The target is the crossover junction endodeoxyribonuclease RuvC from Ferrimicrobium.

Target sequence: MTVVLGVDPGLKRVGYSVLEQTNSGIGLRCAGLIATDPTVPLGERLADIFGSVDDIIREYRPSQLVLERILFAKNVTSALLVAQAVGVIKLAGARHGLEASEIGANQVKLALSGDGHASKAQMKKMVVLLLGLHRAPEPADVSDAIAIAYAHLSGDWSRS

Starting nanobody, numbered sequentially along the chain: QVQLQESGGGLVQAGGSLRLSCTTSGFTSYIAHLSWFRQAPGEEREFVGRIFTSNGYTRYADSVKGRFTISRDNAKNTFYLQMNSLKTEDTAVYYCAAFDYRTDYKYWGQGTQVTVSS

Predicted starting complex, target first:
């Protein structure tokens, strides 16, 4: 049995999911959103992210942590802010002996849909189908976190 | 429409306890957390504590940690601030605020006065 915490990192919104892999398949244990208030000082926003992730790890006891790899966009300021959020997420993991893995967006898409360039609509549909959900999780950050965790679990040698 | 109403304020001696209530209506799934703030006369509004609606995680200001506890009762649409071991420095108007992550809007209650006498 493998329990993975998947995280779609951000400063304003952080999607998270806890998936469990057993002999019978992959199941969703929880998923949700950590949203921070942009009018609050940055340090307090980071504290909210850290504390929320730390609490999720204590409750669900994942053995693995995976984040989506951040690709630097043209807006360096935004990338630096998100990198700080990634830092506190990794710190929360490290306090519990979890070293974070990173997975690329194209690898997530390939793992779920078979198409490394799948559209956002295709990805939401695949999350619903693969996890047997009644509807797509909202906001998109939550479904993205589910996809990240799923891709991580499904990315072993037995797939190739 | 999201609406918040605080109650339970009053006068209490130092070392005493009070429980504040924040009765809510119109909460949507976009409400990410409820926070308690306080403001003493002539001072800026100060963060007291926060509860996240999705996972129940709570965080408190250092000045109140170990003395104050936030909880919720979903059946009554009410959040509570349990204040123990009160100090004269806790004297303030206490507000609850709800954060909507879709709009970044923060809804505020009208406030309730807490006065801690020595």
């Amino acid at each position: 049995m493998t329990v993975v915490l998947g995280v779609d990192p951000g400063l304003k919104r952080v999607g998270y999911s806890v998936l469990e892999q057993t002999n019978s398949g992959i199941g969703l244990r929880c998923a949700g959103l950590i949203a921070t208030d942009p009018t609050v000082p940055l340090g307090e926003r980071l504290a909210d992210i850290f504390g929320s992730v730390d609490d999720i790890i204590r409750e669900y006891r994942p053995s693995q942590l995976v984040l989506e790899r951040i690709l630097f966009a043209k807006n360096v300021t935004s990338a630096l802010l998100v990198a700080q959020a990634v830092g506190v997420i990794k710190l929360a993991g490290a306090r519990h002996g979890l070293e974070a893995s990173e997975i690329g967006a194209n690898q997530v898409k390939l793992a779920l849909s078979g198409d490394g360039h799948a559209s956002k609509a295709q990805m939401k549909k695949m999350v619903v189908l693969l996890l047997g959900l009644h509807r797509a999780p909202e906001p998109a950050d939550v479904s993205d976190a589910i996809a990240i965790a799923y891709a991580h679990l499904s990315g072993d040698w037995s797939r190739s | 429409q999201v609406q918040l109403q605080e109650s339970g304020g009053g006068l209490v001696q130092a070392g005493g306890s009070l429980r504040l209530s924040c009765t809510t209506s119109g909460f949507t799934s976009y409400i990410a957390h409820l926070s308690w703030f306080r403001q003493a006369p002539g001072e800026e509004r100060e963060f007291v504590g926060r509860i996240f609606t999705s996972n129940g995680y709570t965080r408190y200001a250092d000045s109140v940690k170990g003395r104050f506890t936030i909880s919720r009762d979903n059946a009554k649409n009410t959040f509570y601030l349990q204040m123990n071991s009160l100090k004269t420095e806790d004297t303030a108007v206490y507000y609850c605020a709800a954060f909507d992550y879709r709009t970044d809007y923060k809804y505020w209650g009208q406030g309730t006065q807490v006065t801690v006498s020595s």

All structures and changes in binding described here are computed, not measured.

The first variant carries F52Y in the binder's CDR2 loop, where F52 rests against the target's D48. Here the mutation lowers predicted binding relative to the starting design. Tyrosine adds only a hydroxyl to the ring, yet the variant cannot be placed reliably on the target, so there are no new contacts to explain the loss.

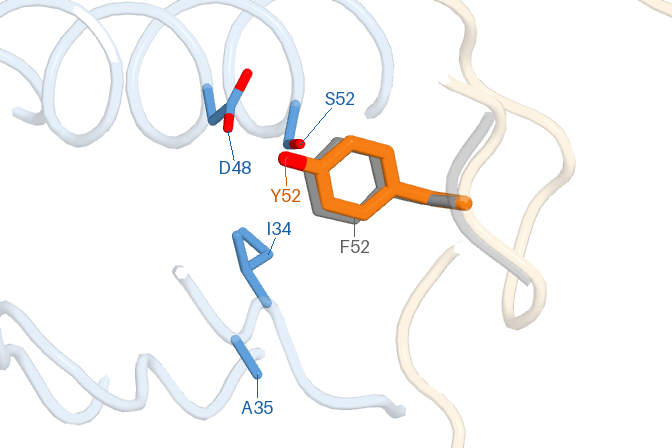
F52Y overlaid on the starting pose near target residues I34, A35, D48 and S52, with the old side chain in gray, the new one in orange and the target's residues in blue. Only one of the repeated predictions is pictured each time, with dashes for its possible hydrogen bonds; a bond that most other predictions lack is treated as absent in the text.

Next, F52H is paired with F99S. Besides the ring against D48, this changes a CDR3 ring that lies along the target's T36, D37 and P38. In the computational screen, the pair is predicted to weaken binding greatly, and no dependable pose emerges. Both replacements are more polar and serine is much smaller, so lost packing is a plausible cause at either site.

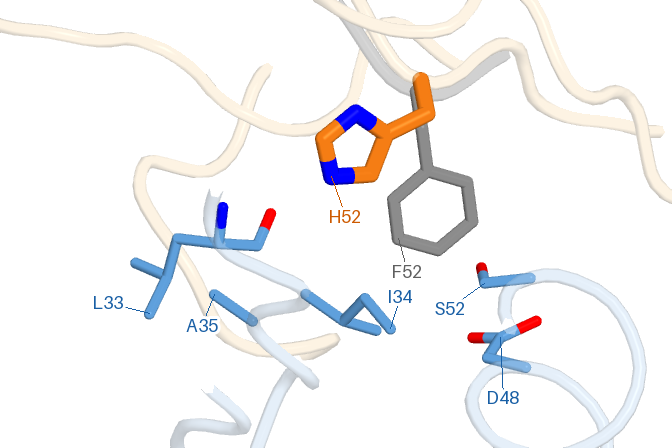
F52H overlaid on the starting pose, near target residues I34, D48 and S52.

R59E changes a CDR2 arginine that forms salt bridges with the target's E44 and D48 and leans on A47. With this mutation, predicted affinity falls sharply, and the binder's placement becomes uncertain. The likely reason is charge: glutamate gives up the salt bridges and puts a negative group beside an already acidic helix.

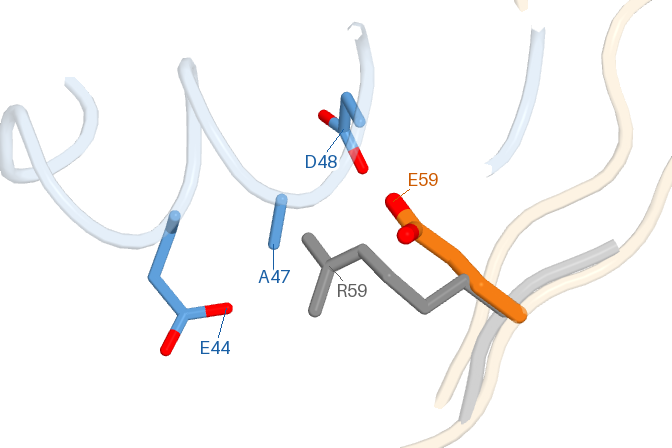
R59E on the starting pose, beside target residues E44, A47 and D48.

S54L and D104S come together. The binder's S54 hydrogen-bonds to the backbone of the target's L33, while D104 forms a salt bridge with the target's K12 and touches P38. In predicted binding, this variant underperforms the running best by a wide margin, with no clear pose. Leucine's side chain cannot hydrogen-bond and serine has no charge to offer K12, so either could be responsible.

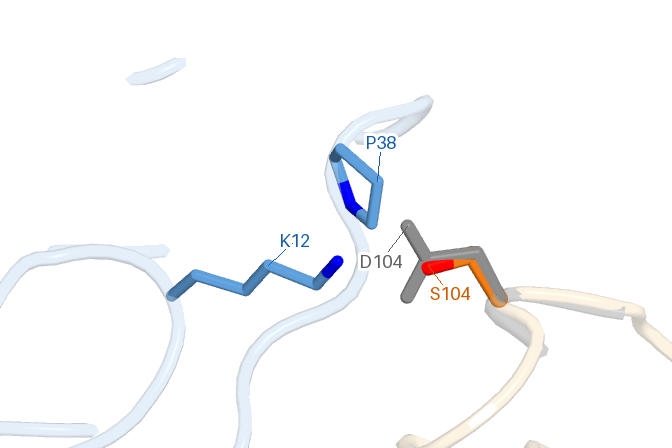
D104S on the starting pose, with target residues K12 and P38.

R59Y and K106Y put tyrosines in place of two positive binder residues. R59 pairs with the target's E44 and D48, and K106, in CDR3, pairs with its D37. The combination is likely a major setback, and the model finds no convincing way to seat it. Tyrosine can donate a hydrogen bond to a carboxylate, but that is probably a poor substitute for a salt bridge at one or both sites.

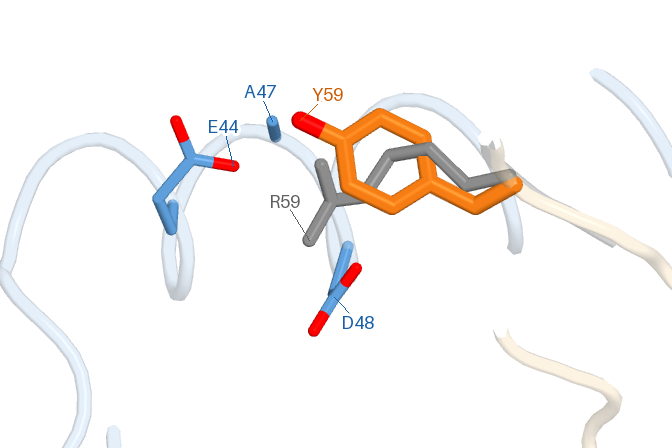
R59Y superimposed on the starting pose, with target residues E44, A47 and D48.

Another variant combines H33Y with Y101M. The binder's H33, in CDR1, only grazes the target's A35 and D37, whereas Y101 lies against its R13, L33, A35 and P139. With both tried together, binding drops steeply, per the model, and the pose is unresolved. Methionine may fail to replace the broad face of the ring, or the larger residue at binder position 33 may crowd the interface.

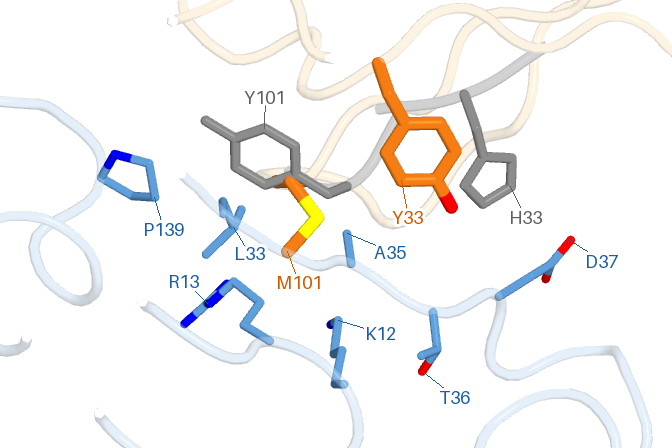
Y101M and H33Y, with target residues including R13, L33, A35, D37 and P139.

F52M and Y57N replace two CDR2 rings that face the same target helix, F52 at D48 and Y57 across G51, S52 and D55. Here the mutations lower predicted binding substantially, leaving no trustworthy pose. A glycine such as G51 leaves room for a ring to lie close to a helix, and a short asparagine probably covers that spot poorly. Its effect cannot be separated from that of F52M.

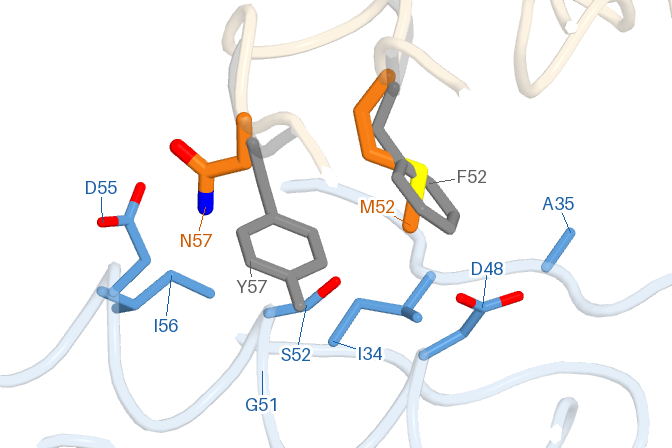
Y57N and F52M on the starting pose, near target residues D48, G51, S52 and D55.

D104W alters just the binder aspartate that pairs with the target's K12 and sits against P38. The screen predicts much weaker binding and cannot settle on a bound arrangement. Tryptophan removes the negative charge and adds considerable bulk, both of which may be unwelcome beside these target loops.

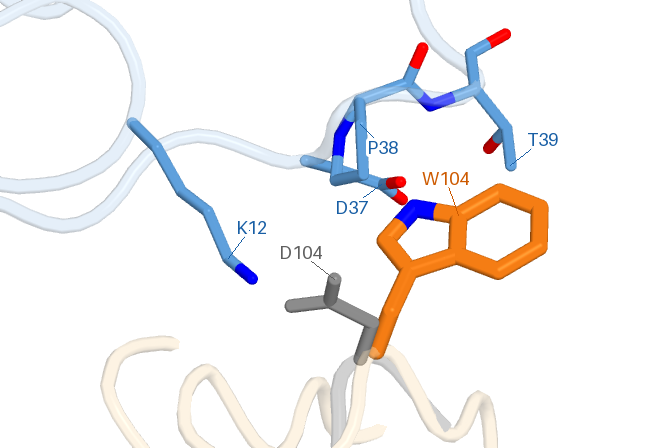
D104W on the starting pose, among target residues K12, D37, P38 and T39.

Still on the starting design, S54D is combined with Y105H. S54 hydrogen-bonds to the target's L33 backbone, and the binder's Y105 has no lasting contact with the target. Through these mutations, predicted affinity rises, and the variant becomes the running best.

D54 keeps the backbone hydrogen bond, and H105 makes no steady contact either. A charged carboxylate may be a stronger acceptor than serine's hydroxyl, but the unchanged contacts do not reveal which mutation helps.

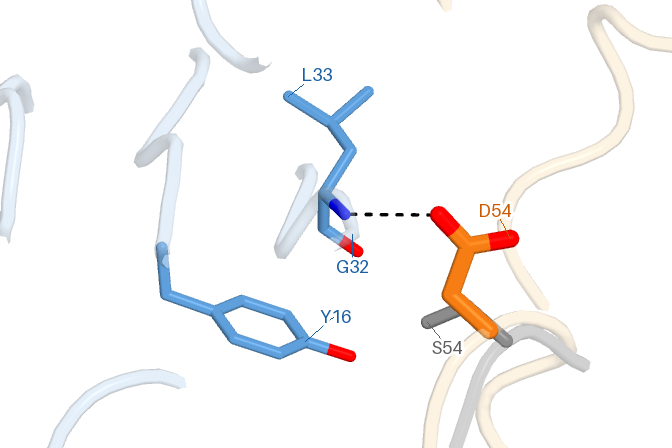
S54D beside target residues Y16, G32 and L33.

With D54 and H105 carried forward, R102D reverses the charge of a CDR3 arginine that has no consistent partner on the target. This variant's modelled binding falls far short of the running best, and its pose is uncertain. Direct contacts do not explain the result. The arginine might support the loop's shape or contribute to the binder's overall charge balance.

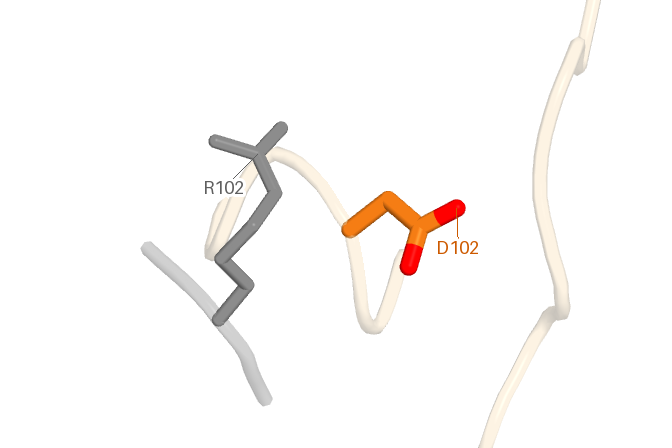
R102D overlaid on the earlier design's pose, with no target residue close enough to draw.

F52L and D104E each keep something of the original chemistry: a hydrophobic group where F52 meets the target's D48, and an acid where D104 meets its K12 and P38. The pair is likely a large setback.

E104 retains the salt bridge and the packing, but L52 only brushes the target's I34 and S52, and the binder's R59 loses its salt bridge to D48. The binder's H33 gains a hydrogen bond to the target's A35 backbone and packs against T36 and D37. This suggests a shifted interface in which the new contacts do not repay those lost at D48.

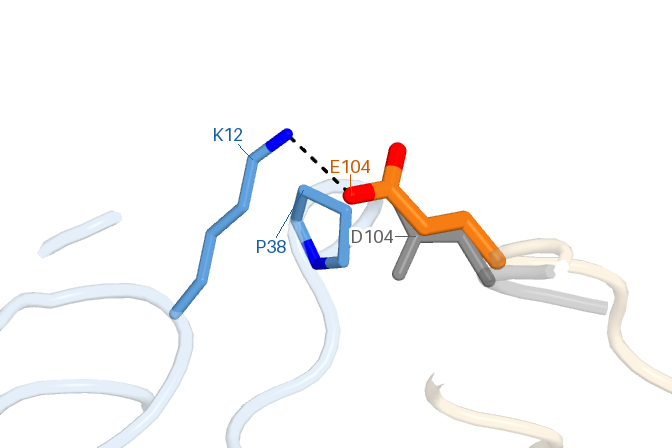
D104E with target residues K12 and P38.

F52Y now appears on the design carrying D54 and H105, again changing the ring that rests on the target's D48. Binding rises, per the model, making this the running best.

Y52 hydrogen-bonds to D48 and packs against both it and the target's I34. The binder's A32 now touches the target's A35 and Y57 reaches D48, although R59 loses its contact with A47. The new hydrogen bond plausibly helps. Since the same mutation fares worse on the starting design, its value seems to depend on the surrounding sequence.

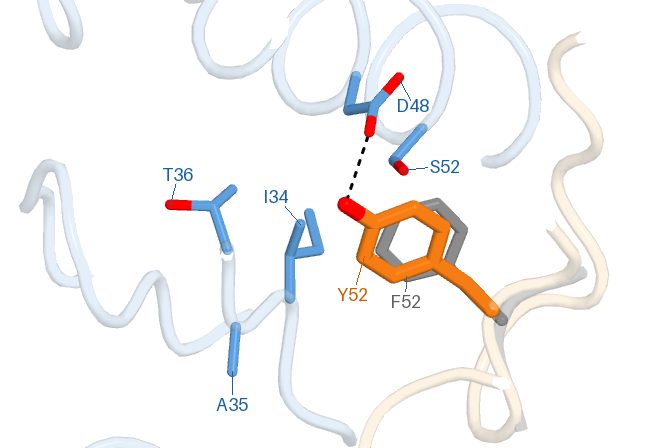
F52Y among target residues I34, A35, T36, D48 and S52.

R50N swaps a CDR2 arginine, salt-bridged to the target's D48, for a shorter, neutral amide. Here the mutation lowers predicted binding, so R50 stays.

N50 hardly reaches D48. The binder's H33 and Y52 gain hydrogen bonds to the target's A35 backbone, and the binder's N55 gains one to the target's Y16. Meanwhile, D54 loses its bond to the target's L33, and A32 and Y57 stop packing against A35 and D48, respectively. The added hydrogen bonds apparently cannot make up for these losses and the missing salt bridge.

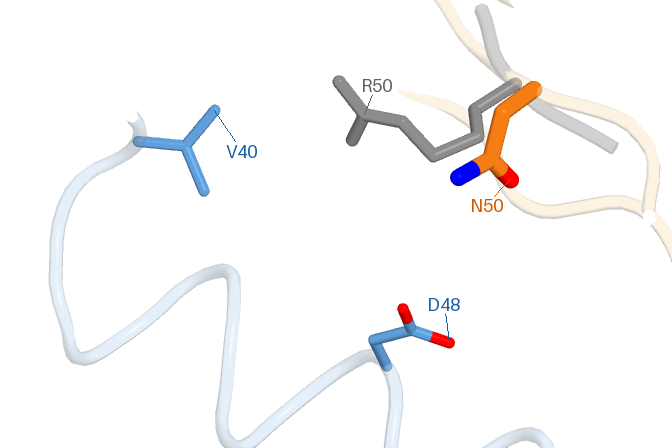
R50N near target residues V40 and D48.

K106R exchanges one positive side chain for another where the binder pairs with the target's D37. In the computational screen, it is predicted to weaken binding, and lysine is retained. R106 preserves the salt bridge and adds a hydrogen bond to the target's T39, so the contacts do not account for the decline.

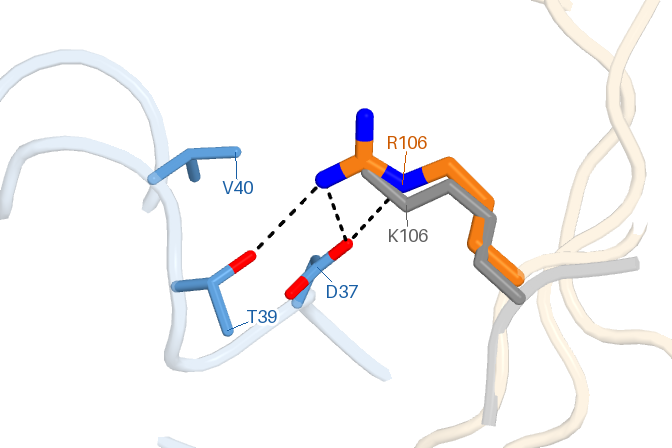
K106R with target residues D37, T39 and V40.

Y52F and N55H both fall in CDR2. Y52 packs against the target's I34 and D48 and hydrogen-bonds to the latter, while N55 touches the target's I56. With the binder modified this way, its computed affinity rises, and the variant takes over as the running best.

F52 keeps only the packing on D48, but H55 now lies against the target's I34 and S52 and hydrogen-bonds to S52. The binder's D54 gains a hydrogen bond to the target's Y16 and R59 returns to A47, while A32 leaves A35 and Y57 leaves D48. Histidine offers both a flat ring and polar nitrogens, which may suit neighboring isoleucine and serine side chains, though N55H is not tested alone.

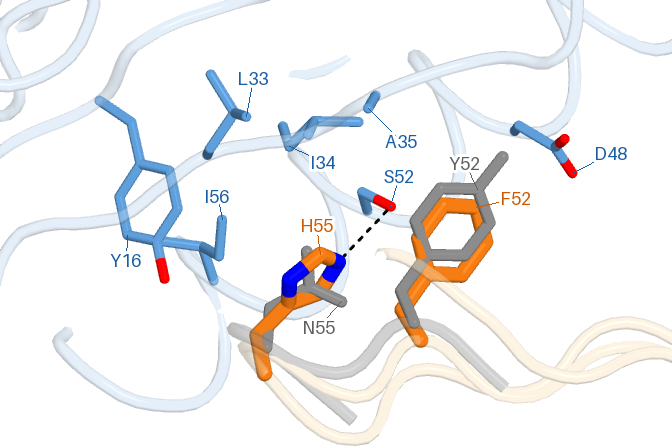
Y52F and N55H, with target residues including Y16, I34, D48, S52 and I56.

With F52 and H55 in place, R50Y is combined with Y57Q. The binder's R50 forms a salt bridge with the target's D48, and Y57 lies across the target's G51, S52 and D55. In predicted binding, this variant trails far behind the running best, and no reliable pose is found. Losing the positive charge beside D48, the ring along the helix, or both could be the cause.

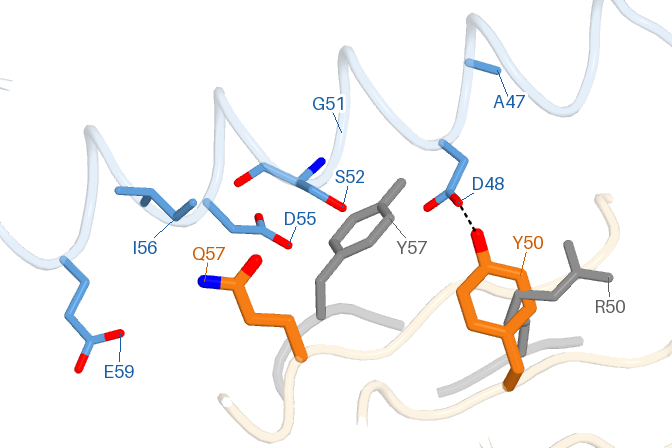
Y57Q and R50Y, with target residues including D48, G51, S52 and D55.

On the same running best, F52Y and Y101F add a hydroxyl to one ring and remove it from another. F52 contacts the target's D48, and Y101 covers its R13, L33, A35 and P139. The combination is likely a setback and is not kept.

Y52 again hydrogen-bonds to D48, and F101 keeps its packing partners while its backbone hydrogen-bonds to R13. The binder's Y57 picks up D48, and R59 packs against the target's E44 instead of A47. Nothing here clearly explains the drop, and neither mutation can be singled out.

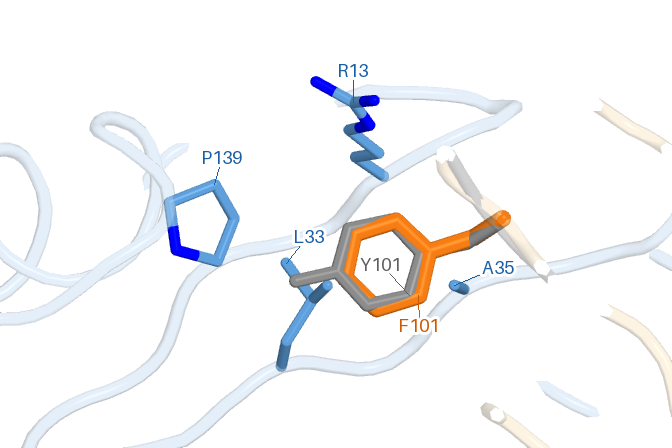
Y101F with target residues R13, L33, A35 and P139.

The best design overall differs from the start by S54D, N55H and Y105H. It is predicted to bind far better than the starting nanobody, and its interface is modelled with confidence.

Final sequence: QVQLQESGGGLVQAGGSLRLSCTTSGFTSYIAHLSWFRQAPGEEREFVGRIFTDHGYTRYADSVKGRFTISRDNAKNTFYLQMNSLKTEDTAVYYCAAFDYRTDHKYWGQGTQVTVSS

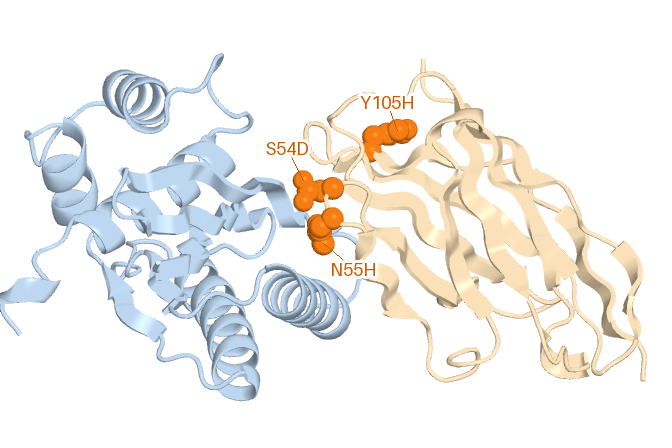
The whole final complex, with the target in pale blue, the binder in pale orange and the side chains changed by S54D, N55H and Y105H as orange spheres.

Against this target, the predictions favor a binder with matching charges. Arginines at binder positions 50 and 59 meet the acidic helix, both reaching the target's D48 and R59 also reaching E44. In CDR3, an aspartate at 104 pairs with the target's K12, and a lysine at 106 pairs with its D37. Aromatic binder residues supply much of the packing: F52 on D48, Y57 over G51, S52 and D55, F99 along the loop from T36 to P38, and Y101 against R13, L33, A35 and P139. The best design also has an aspartate at 54 that hydrogen-bonds to the target's Y16 and packs against Y16 and G32, and a histidine at 55 that meets its I34 and S52, though each arrives alongside another mutation.

The predictions argue against removing or reversing the paired charges, and against making R102 acidic even though it lacks a steady partner. Every variant that replaces one of those four aromatic residues with a non-aromatic one fares far worse, although each also carries a second mutation. Even conservative swaps call for caution: arginine at binder position 106 is disfavored despite an extra hydrogen bond, and tyrosine at 52 helps in one background but hurts in another.